User: The target is RNA polymerase, sigma-24 subunit, ECF subfamily, from Kangiella, possibly just one domain of it.

Target sequence: MSFATPCSKKLIKQALAGDRTAYGQIYNIYKQPVYSLAYRMLQNPDAALDILQQVFLKLMTRLSDVKDPSKLGSWLKRVTYNCVIDHIRGNGREVVGFEDDHFVNDTFSAQHQSFADYDLDTLLQALSVRERAVLILFSIEEYTHQEIASEMGISESNSKQIYSRSLKKLSQLARLERYSGKEVNSYE

Starting minibinder: MDKEIPAKILFKFLYGFKYLKKDFDKEEIIEFLRKQFKKNGIDVSDEEFDKIVEFFQKIIEKA

The predicted pose of the binder on its target:
């Protein structure tokens, strides 16, 4: 199931009328994409479950705000990001470890490993929670650094720094296969 | 000299393959790479491009 999975107009109308079975069916359509998105950003199962519960609590009170049934999935996706961002801001000091500009785990730098050999969740777990959020919001959801800064309560410059660090960590974890070329990289 | 695929392109592909879309056929990989290379100002020969497509196909085959 994905956020793009359609939800019928009939099902939404039944849920608006207070039909608890209809709410349960909407929950079953979107529970997995909501949990999966929260988990990709937080890398913490208990926190992702809390986000799932918060999102569907908001759906129960705000379903009438979804005027176009075809937009329920995108609405849920937006609410999920907002809940995750609020969680990150409220629990910033609970993030484990130190600000680390380098990933120094020799296991990931072993020559017999490549980026294609890693589970993507393992790669995301090597990033801080703020690095994962900025990376996903910028690279996948195409937020600008200005938008990320506004949503996360940080400076635009700080968003760019976090993004740069996330890419550096991914590059260090990945031994990208080389392909034909003539020169050391020089590009901008 | 060998060129490296920018980490941002590879991350976007892996994320899309693993979380957003289950299957990429060869034509979809080509379309993705041409869009990303144009956006990022990357210009490679047709031969180099074909090798990069094969690399991305191998990523899918390993999964």
């Amino acid at each position: 199931m994905s956020f793009a999975t359609p939800c019928s107009k009939k099902l939404i109308k039944q849920a608006l009328a207070g039909d608890r079975t209809a709410y349960g069916q909407i929950y079953n359509i979107y529970k997995q994409p909501v949990y999966s998105l929260a988990y990709r950003m937080l890398q913490n199962p208990d926190a992702a479950l809390d986000i799932l519960q918060q999102v569907f609590l908001k759906l129960m009170t705000r379903l009438s705000d979804v005027k176009d049934p075809s937009k329920l999935g995108s609405w849920l996706k937006r609410v999920t990001y907002n809940c995750v961002i609020d969680h990150i801001r409220g629990n910033g000091r609970e993030v484990v470890g130190f600000e680390d500009d380098h990933f120094v785990n020799d296991t990931f730098s072993a020559q017999h490993q490549s980026f294609a050999d890693y589970d993507l969740d393992t790669l995301l777990q090597a990033l801080s929670v703020r690095e994962r959020a900025v990376l996903i919001l910028f690279s996948i959801e195409e937020y600008t650094h200005q938008e990320i800064a506004s949503e996360m309560g940080i400076s635009e410059s700080n968003s760019k720094q976090i993004y740069s660090r996330s890419l550096k960590k991914l590059s260090q974890l990945a031994r990208l296969e080389r392909y034909s070329g003539k020169e050391v990289n020089s590009y901008e | 000299m060998d060129k490296e695929i920018p980490a941002k392109i590879l991350f976007k592909f892996l994320y899309g393959f693993k979380y957003l879309k289950k299957d990429f056929d060869k034509e979809e990989i080509i379309e993705f790479l041409r869009k990303q290379f144009k956006k990022n100002g990357i210009d490679v020969s047709d031969e180099e491009f074909d090798k990069i497509v094969e690399f991305f196909q191998k990523i899918i085959e390993k999964a």

Reply: All structures and outcomes here are computed predictions, untested by experiment.

User: The first trial changes the binder's tyrosine 15 to tryptophan. Which is predicted to bind more tightly, this variant or the starting design?

Reply: Neither; they look equivalent in the prediction. On the binder's first helix, Tyr15 hydrogen-bonds to the target's Arg40 and lies against its Leu120, Ile136 and Ile140. Tryptophan gives up the bond and Leu120 but reaches Leu37 as the pose shifts. The trade seems even, and the starting design remains the running best.

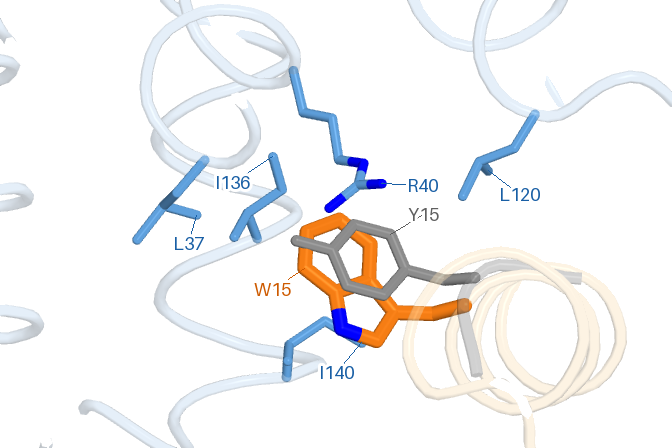
Tyrosine 15 to tryptophan near the target's Leu37, Arg40, Leu120, Ile136 and Ile140, with the old side chain gray, the new one orange and target residues blue. Throughout, dashed lines are the polar contacts of just the one model drawn; the discussion ignores those that don't recur across predictions.

User: Is tyrosine 15 to serine, with glutamate 48 to leucine, predicted to be better, worse or the same?

Reply: Far worse, with no reliable bound structure. The binder's Glu48, on the third helix, has no steady contact to lose. Serine is too small to cover the target's Ile136 and Ile140 as Tyr15 does, which is the likelier cause, though neither mutation is isolated.

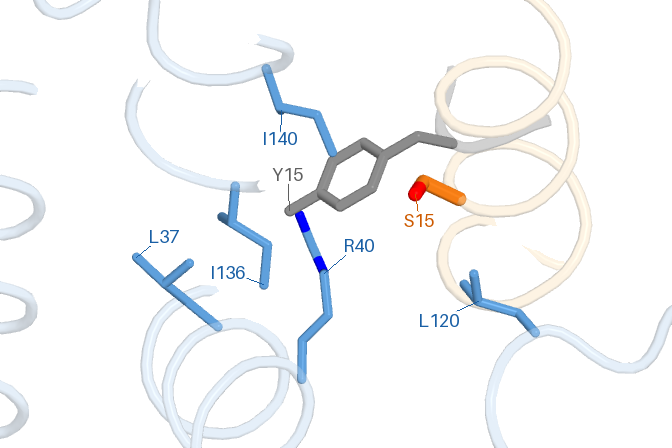
Tyrosine 15 to serine near the target's Arg40, Ile136 and Ile140.

User: Describe how lysine 18 to glutamine, with isoleucine 59 to valine, is expected to affect binding.

Reply: The variant is predicted to bind more tightly and becomes the running best. The binder's Lys18 only rests against the target's Leu120, while Gln18 keeps that contact and hydrogen-bonds to the backbone of Tyr118 and Leu120. An amide suits exposed backbone because it can both donate and accept hydrogen bonds. On the third helix, Ile59 grazes the target's Ala116, whereas Val59 meets its Tyr118. The pose also shifts, pairing the binder's Lys39 with the target's Glu142. The two mutations share the credit.

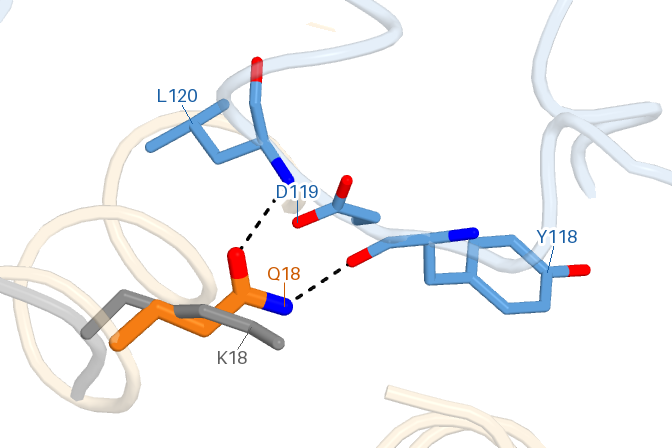
Lysine 18 to glutamine beside the target's Tyr118, Asp119 and Leu120.

User: Compare tyrosine 19 to aspartate, plus lysine 62 to arginine, with the running best. Which is predicted to bind more tightly?

Reply: The running best, by far. The binder's Tyr19 lies across the target's Arg40, Leu120 and Leu124 and hydrogen-bonds to Arg40 and Asp121. Aspartate hardly reaches Arg40, and the binder's Tyr15 loses its own bond to that residue. Near the binder's end, Arg62 touches the target's Phe115 where lysine touched Tyr118. Losing the ring at 19 plausibly matters more.

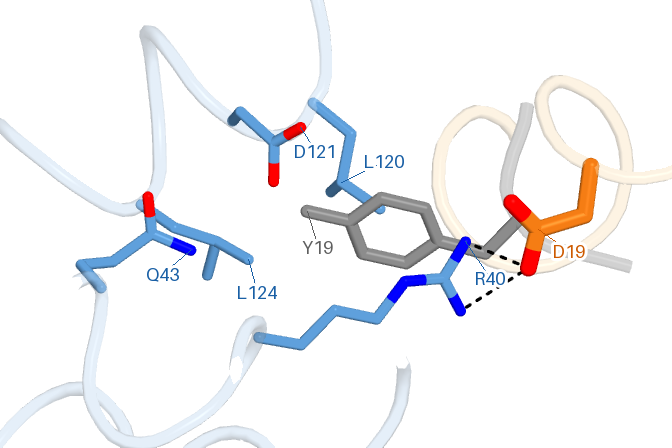
Tyrosine 19 to aspartate near the target's Arg40, Leu120, Asp121 and Leu124.

User: Is tyrosine 15 to leucine, with tyrosine 19 to isoleucine, predicted to be better, worse or the same?

Reply: Far worse, and the binder finds no convincing placement. Both tyrosines touch the target's Arg40 and Leu120. The replacements are hydrophobic but lack flat rings and hydroxyl groups, so greasiness alone appears insufficient for this pair of positions.

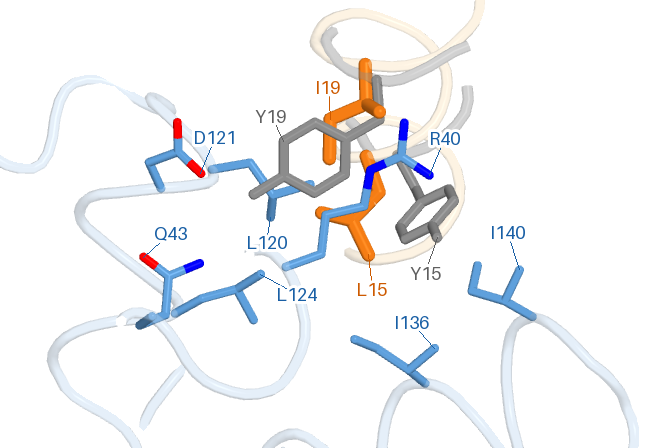
Tyrosine 15 to leucine and tyrosine 19 to isoleucine, overlaid on the earlier pose near the target's Arg40, Leu120, Asp121 and Ile140.

User: Describe the expected effect of lysine 12 to glutamate with valine 59 to glutamate.

Reply: Predicted binding is much weaker. The binder's Lys12 rests on the target's Ser139, which glutamate only brushes. Glu59 leaves the target's Tyr118 for Ser114 and Phe115, bonding to the latter's backbone. As the pose shifts, the binder's Phe55 also loses Tyr118 and its Leu14 loses Leu120. Added negative charge may sit poorly near the target's acidic Asp117, Asp119 and Glu142.

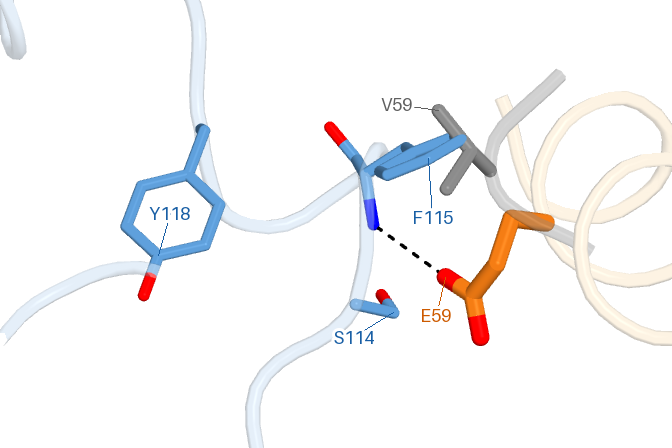
Valine 59 to glutamate near the target's Ser114, Phe115 and Tyr118.

User: Compare leucine 14 to glutamate, plus phenylalanine 55 to tyrosine, with the running best. Which do the predictions favor?

Reply: The running best, by a wide margin. The binder's Leu14 covers the target's Tyr118 and Leu120, but glutamate makes only glancing contact with Leu120. Phe55, on the third helix, touches the target's Tyr118 and Leu176, while tyrosine bonds to the backbone of Glu177. The pose moves, and the binder's Gln18 loses its bond to Tyr118. Both mutations add polarity to a hydrophobic patch, and either could be responsible.

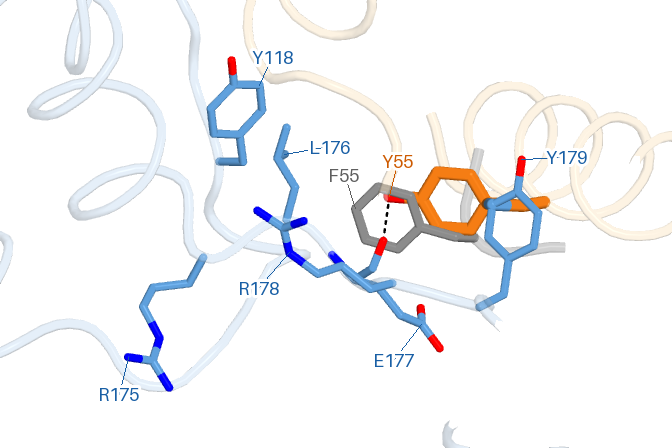
Phenylalanine 55 to tyrosine near the target's Tyr118, Leu176 and Glu177.

User: Is phenylalanine 55 to threonine predicted to be better, worse or the same?

Reply: Worse. The binder's Phe55 spans the target's Tyr118 and Leu176, whereas the short threonine makes no lasting contact. The pose shifts, and the binder's Tyr15 loses its bond to the target's Arg40. As a lone mutation, this is more direct evidence that a large nonpolar side chain helps here.

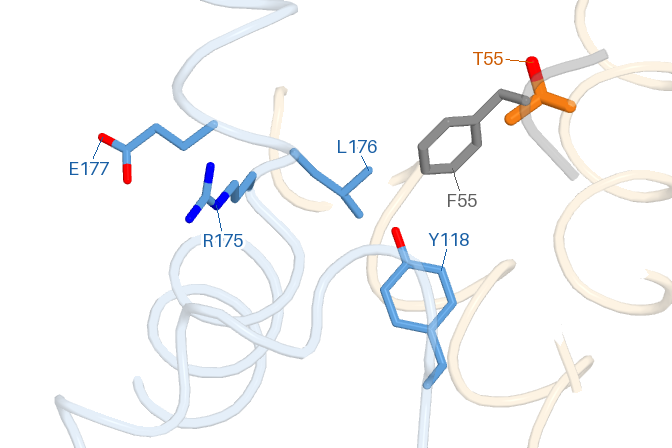
Phenylalanine 55 to threonine near the target's Tyr118 and Leu176.

User: Describe how lysine 3 to proline is expected to affect binding.

Reply: It is predicted to bind much as the running best does, and is not kept. At the start of the binder's first helix, Lys3 skims the target's Gly181, and proline only skims Ser171 and Glu177. The binder's Glu4 gains contact with the target's Ser164 and Leu167, without evident benefit. Proline is often tolerated in a helix's first turn.

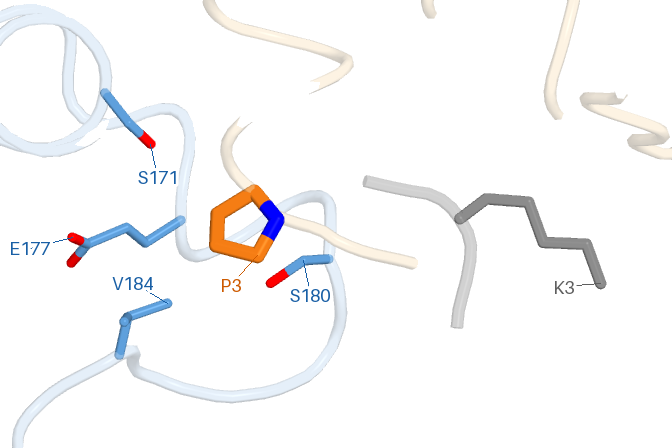
Lysine 3 to proline near the target's Ser171 and Glu177, with the old binder overlaid on the new pose.

User: Compare phenylalanine 11 to alanine, plus tyrosine 15 to valine, with the running best. Which is predicted to bind more tightly?

Reply: The running best, by far; the variant has no dependable bound pose. The binder's Phe11 sits among the target's Leu120, Leu135, Ile136, Ser139, Ile140 and Leu170, with Tyr15 a helical turn away. Shrinking both probably leaves this hydrophobic surface unfilled, though their separate costs are unknown.

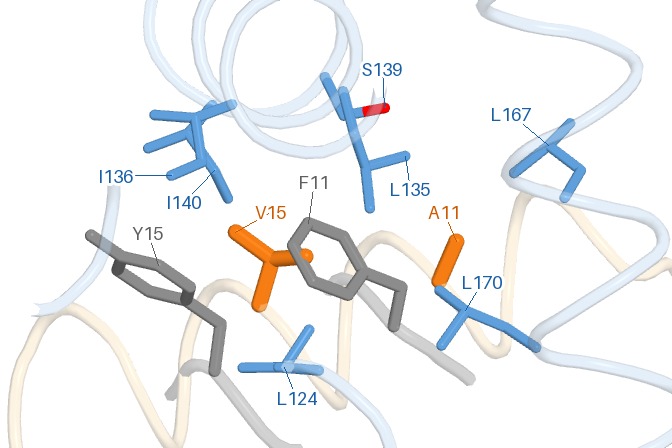
Phenylalanine 11 to alanine and tyrosine 15 to valine near the target's Leu135, Ile136, Ile140 and Leu170.

User: Is lysine 12 to alanine, with leucine 20 to tryptophan, predicted to be better, worse or the same?

Reply: Far worse, with no trustworthy complex. The binder's Lys12 touches the target's Ser139, and its Leu20 just grazes Arg40. Such modest contacts do not explain so large a loss.

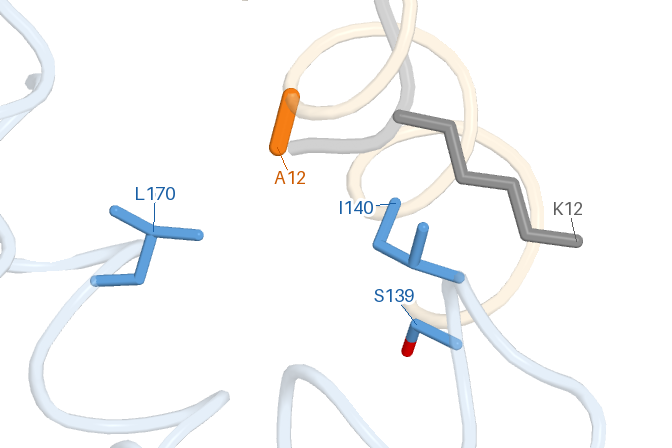
Lysine 12 to alanine, overlaid on the earlier pose near the target's Ser139 and Ile140.

User: Describe the expected effect of tyrosine 15 to tryptophan, now alongside Gln18 and Val59.

Reply: The variant is predicted to bind more tightly and becomes the running best. Trp15 again trades the target's Leu120 and the Arg40 hydrogen bond for Leu37, while still touching Arg40, Ile136 and Ile140. This time the binder's Tyr19 also rearranges, giving up Leu120 and its bonds to Arg40 and Asp121 to touch Ser36 and bond to the backbone of Leu37. The mutation was neutral in the starting design, so the broader ring's value seems to depend on its surroundings.

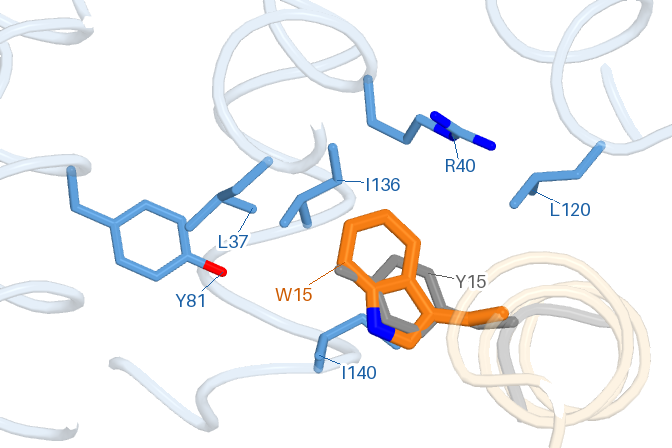
Tyrosine 15 to tryptophan near the target's Leu37, Arg40, Ile136 and Ile140.

User: Compare proline 6 to isoleucine, plus tyrosine 19 to lysine, with the running best. Which do the predictions favor?

Reply: The running best. In the binder's first helix, Ile6 settles against the target's Leu176, which proline hardly reaches. But Lys19 loses the tyrosine's hold on the target's Ser36, Leu37 and Arg40, perhaps repelled by the arginine. The binder's Leu10 and Leu14 also leave the target's Tyr118. These losses may mask any benefit at position 6.

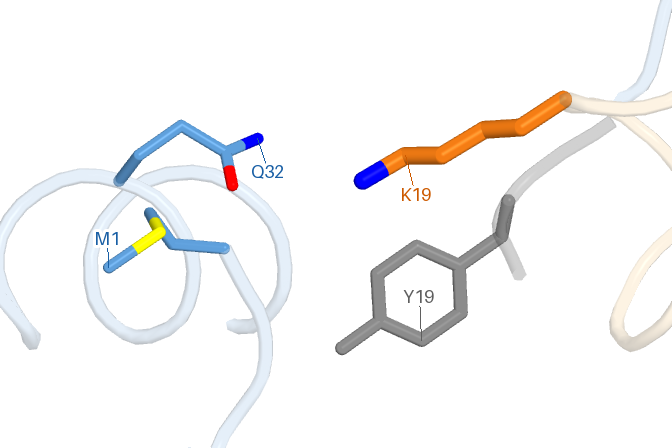
Tyrosine 19 to lysine, with the target's Met1 and Gln32 drawn and the old binder overlaid on the new pose.

User: Is lysine 3 to proline, with proline 6 to leucine, predicted to be better, worse or the same?

Reply: Better, and it becomes the running best. The binder's Lys3 has no steady contact, but Pro3 nestles against the target's Leu176, Glu177 and Ser180. Leu6 reaches beyond the old proline's light touch to cover Leu176 and Tyr179. The target's Tyr179 also gains contact with the binder's Phe55 and a backbone hydrogen bond with its Met1. Pro3 alone was neutral in an earlier design, so the gain may come from Leu6 or from the pairing.

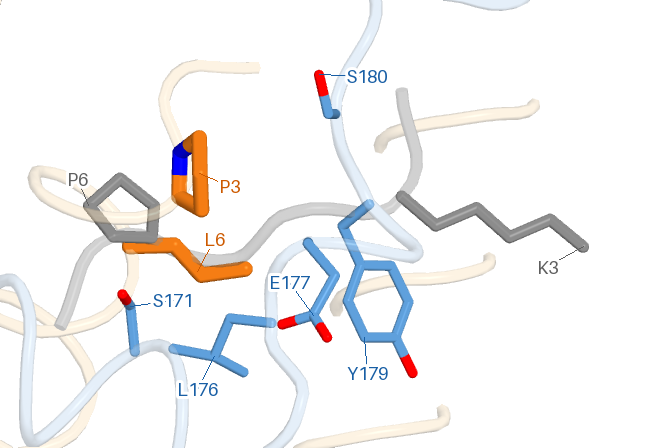
Lysine 3 to proline and proline 6 to leucine near the target's Leu176, Glu177, Tyr179 and Ser180, with the old binder overlaid on the new pose.

User: Describe the expected effect of glutamate 4 to lysine with valine 59 to isoleucine.

Reply: Predicted binding is about the same, so the running best stays. Like Glu4, the binder's Lys4 lies along the target's Leu167 and Lys168. It adds a hydrogen bond to Ser164, while the binder's Met1 loses its bond to Tyr179. Ile59 meets the target's Tyr118 just as valine does, suggesting that either branched side chain serves.

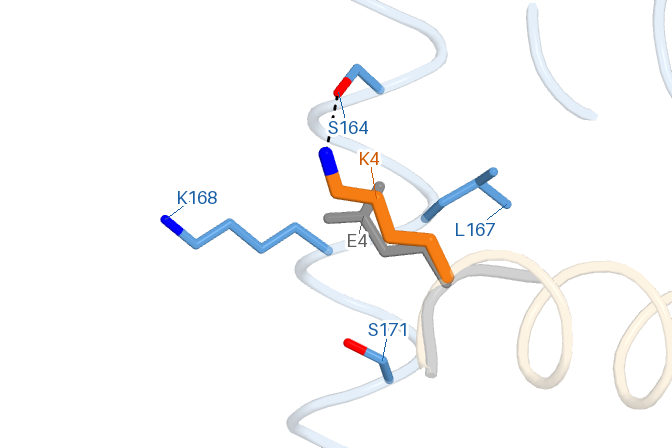
Glutamate 4 to lysine near the target's Ser164, Leu167 and Lys168.

User: Compare lysine 51 to histidine, plus lysine 58 to glutamate, with the running best. Which is predicted to bind more tightly?

Reply: Neither; they look equivalent, and the mutations are not kept. Both lie on the binder's third helix. Either residue at 51 only brushes the target's Tyr179, and neither at 58 holds a contact, so there is probably little to gain or lose.

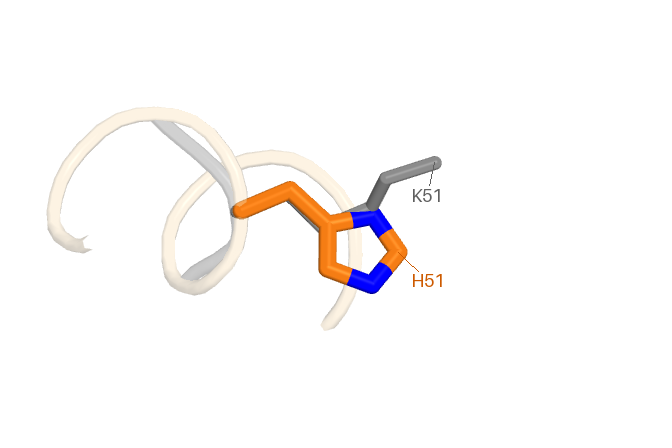
Lysine 51 to histidine, with no target residue close enough to draw.

User: Which design is best overall, and what does this target want from a binder?

Reply: The best carries Pro3, Leu6, Trp15, Gln18 and Val59. It is predicted to bind far better than the starting design, with a confidently modelled interface.

Final sequence: MDPEILAKILFKFLWGFQYLKKDFDKEEIIEFLRKQFKKNGIDVSDEEFDKIVEFFQKVIEKA

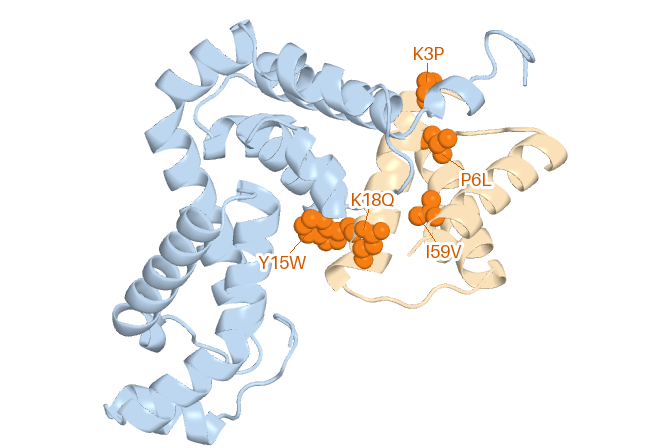
The final complex, with the target pale blue, the binder pale orange and side chains that differ from the start as orange spheres.

The predictions favor an aromatic face on the binder's first helix. Phe11 fills the hydrophobic surface around the target's Leu135, Ile136, Ile140 and Leu170, while Trp15 and Tyr19 engage its Leu37 and Arg40. The target's loop at Tyr118 suits nonpolar side chains at binder positions 14, 55 and 59, with Gln18 bonding to the backbone nearby. The binder's Pro3 and Leu6 together cover the target's Leu176 and Tyr179, helped by Phe55. Binder positions 4, 51 and 58 appear tolerant, even of changes in charge.

The predictions disfavor shrinking Phe55. With less certainty, because these mutations come in pairs, they also argue against removing the rings at 11, 15 and 19, placing glutamate at 14 or 59, replacing Lys12, or putting tryptophan at 20.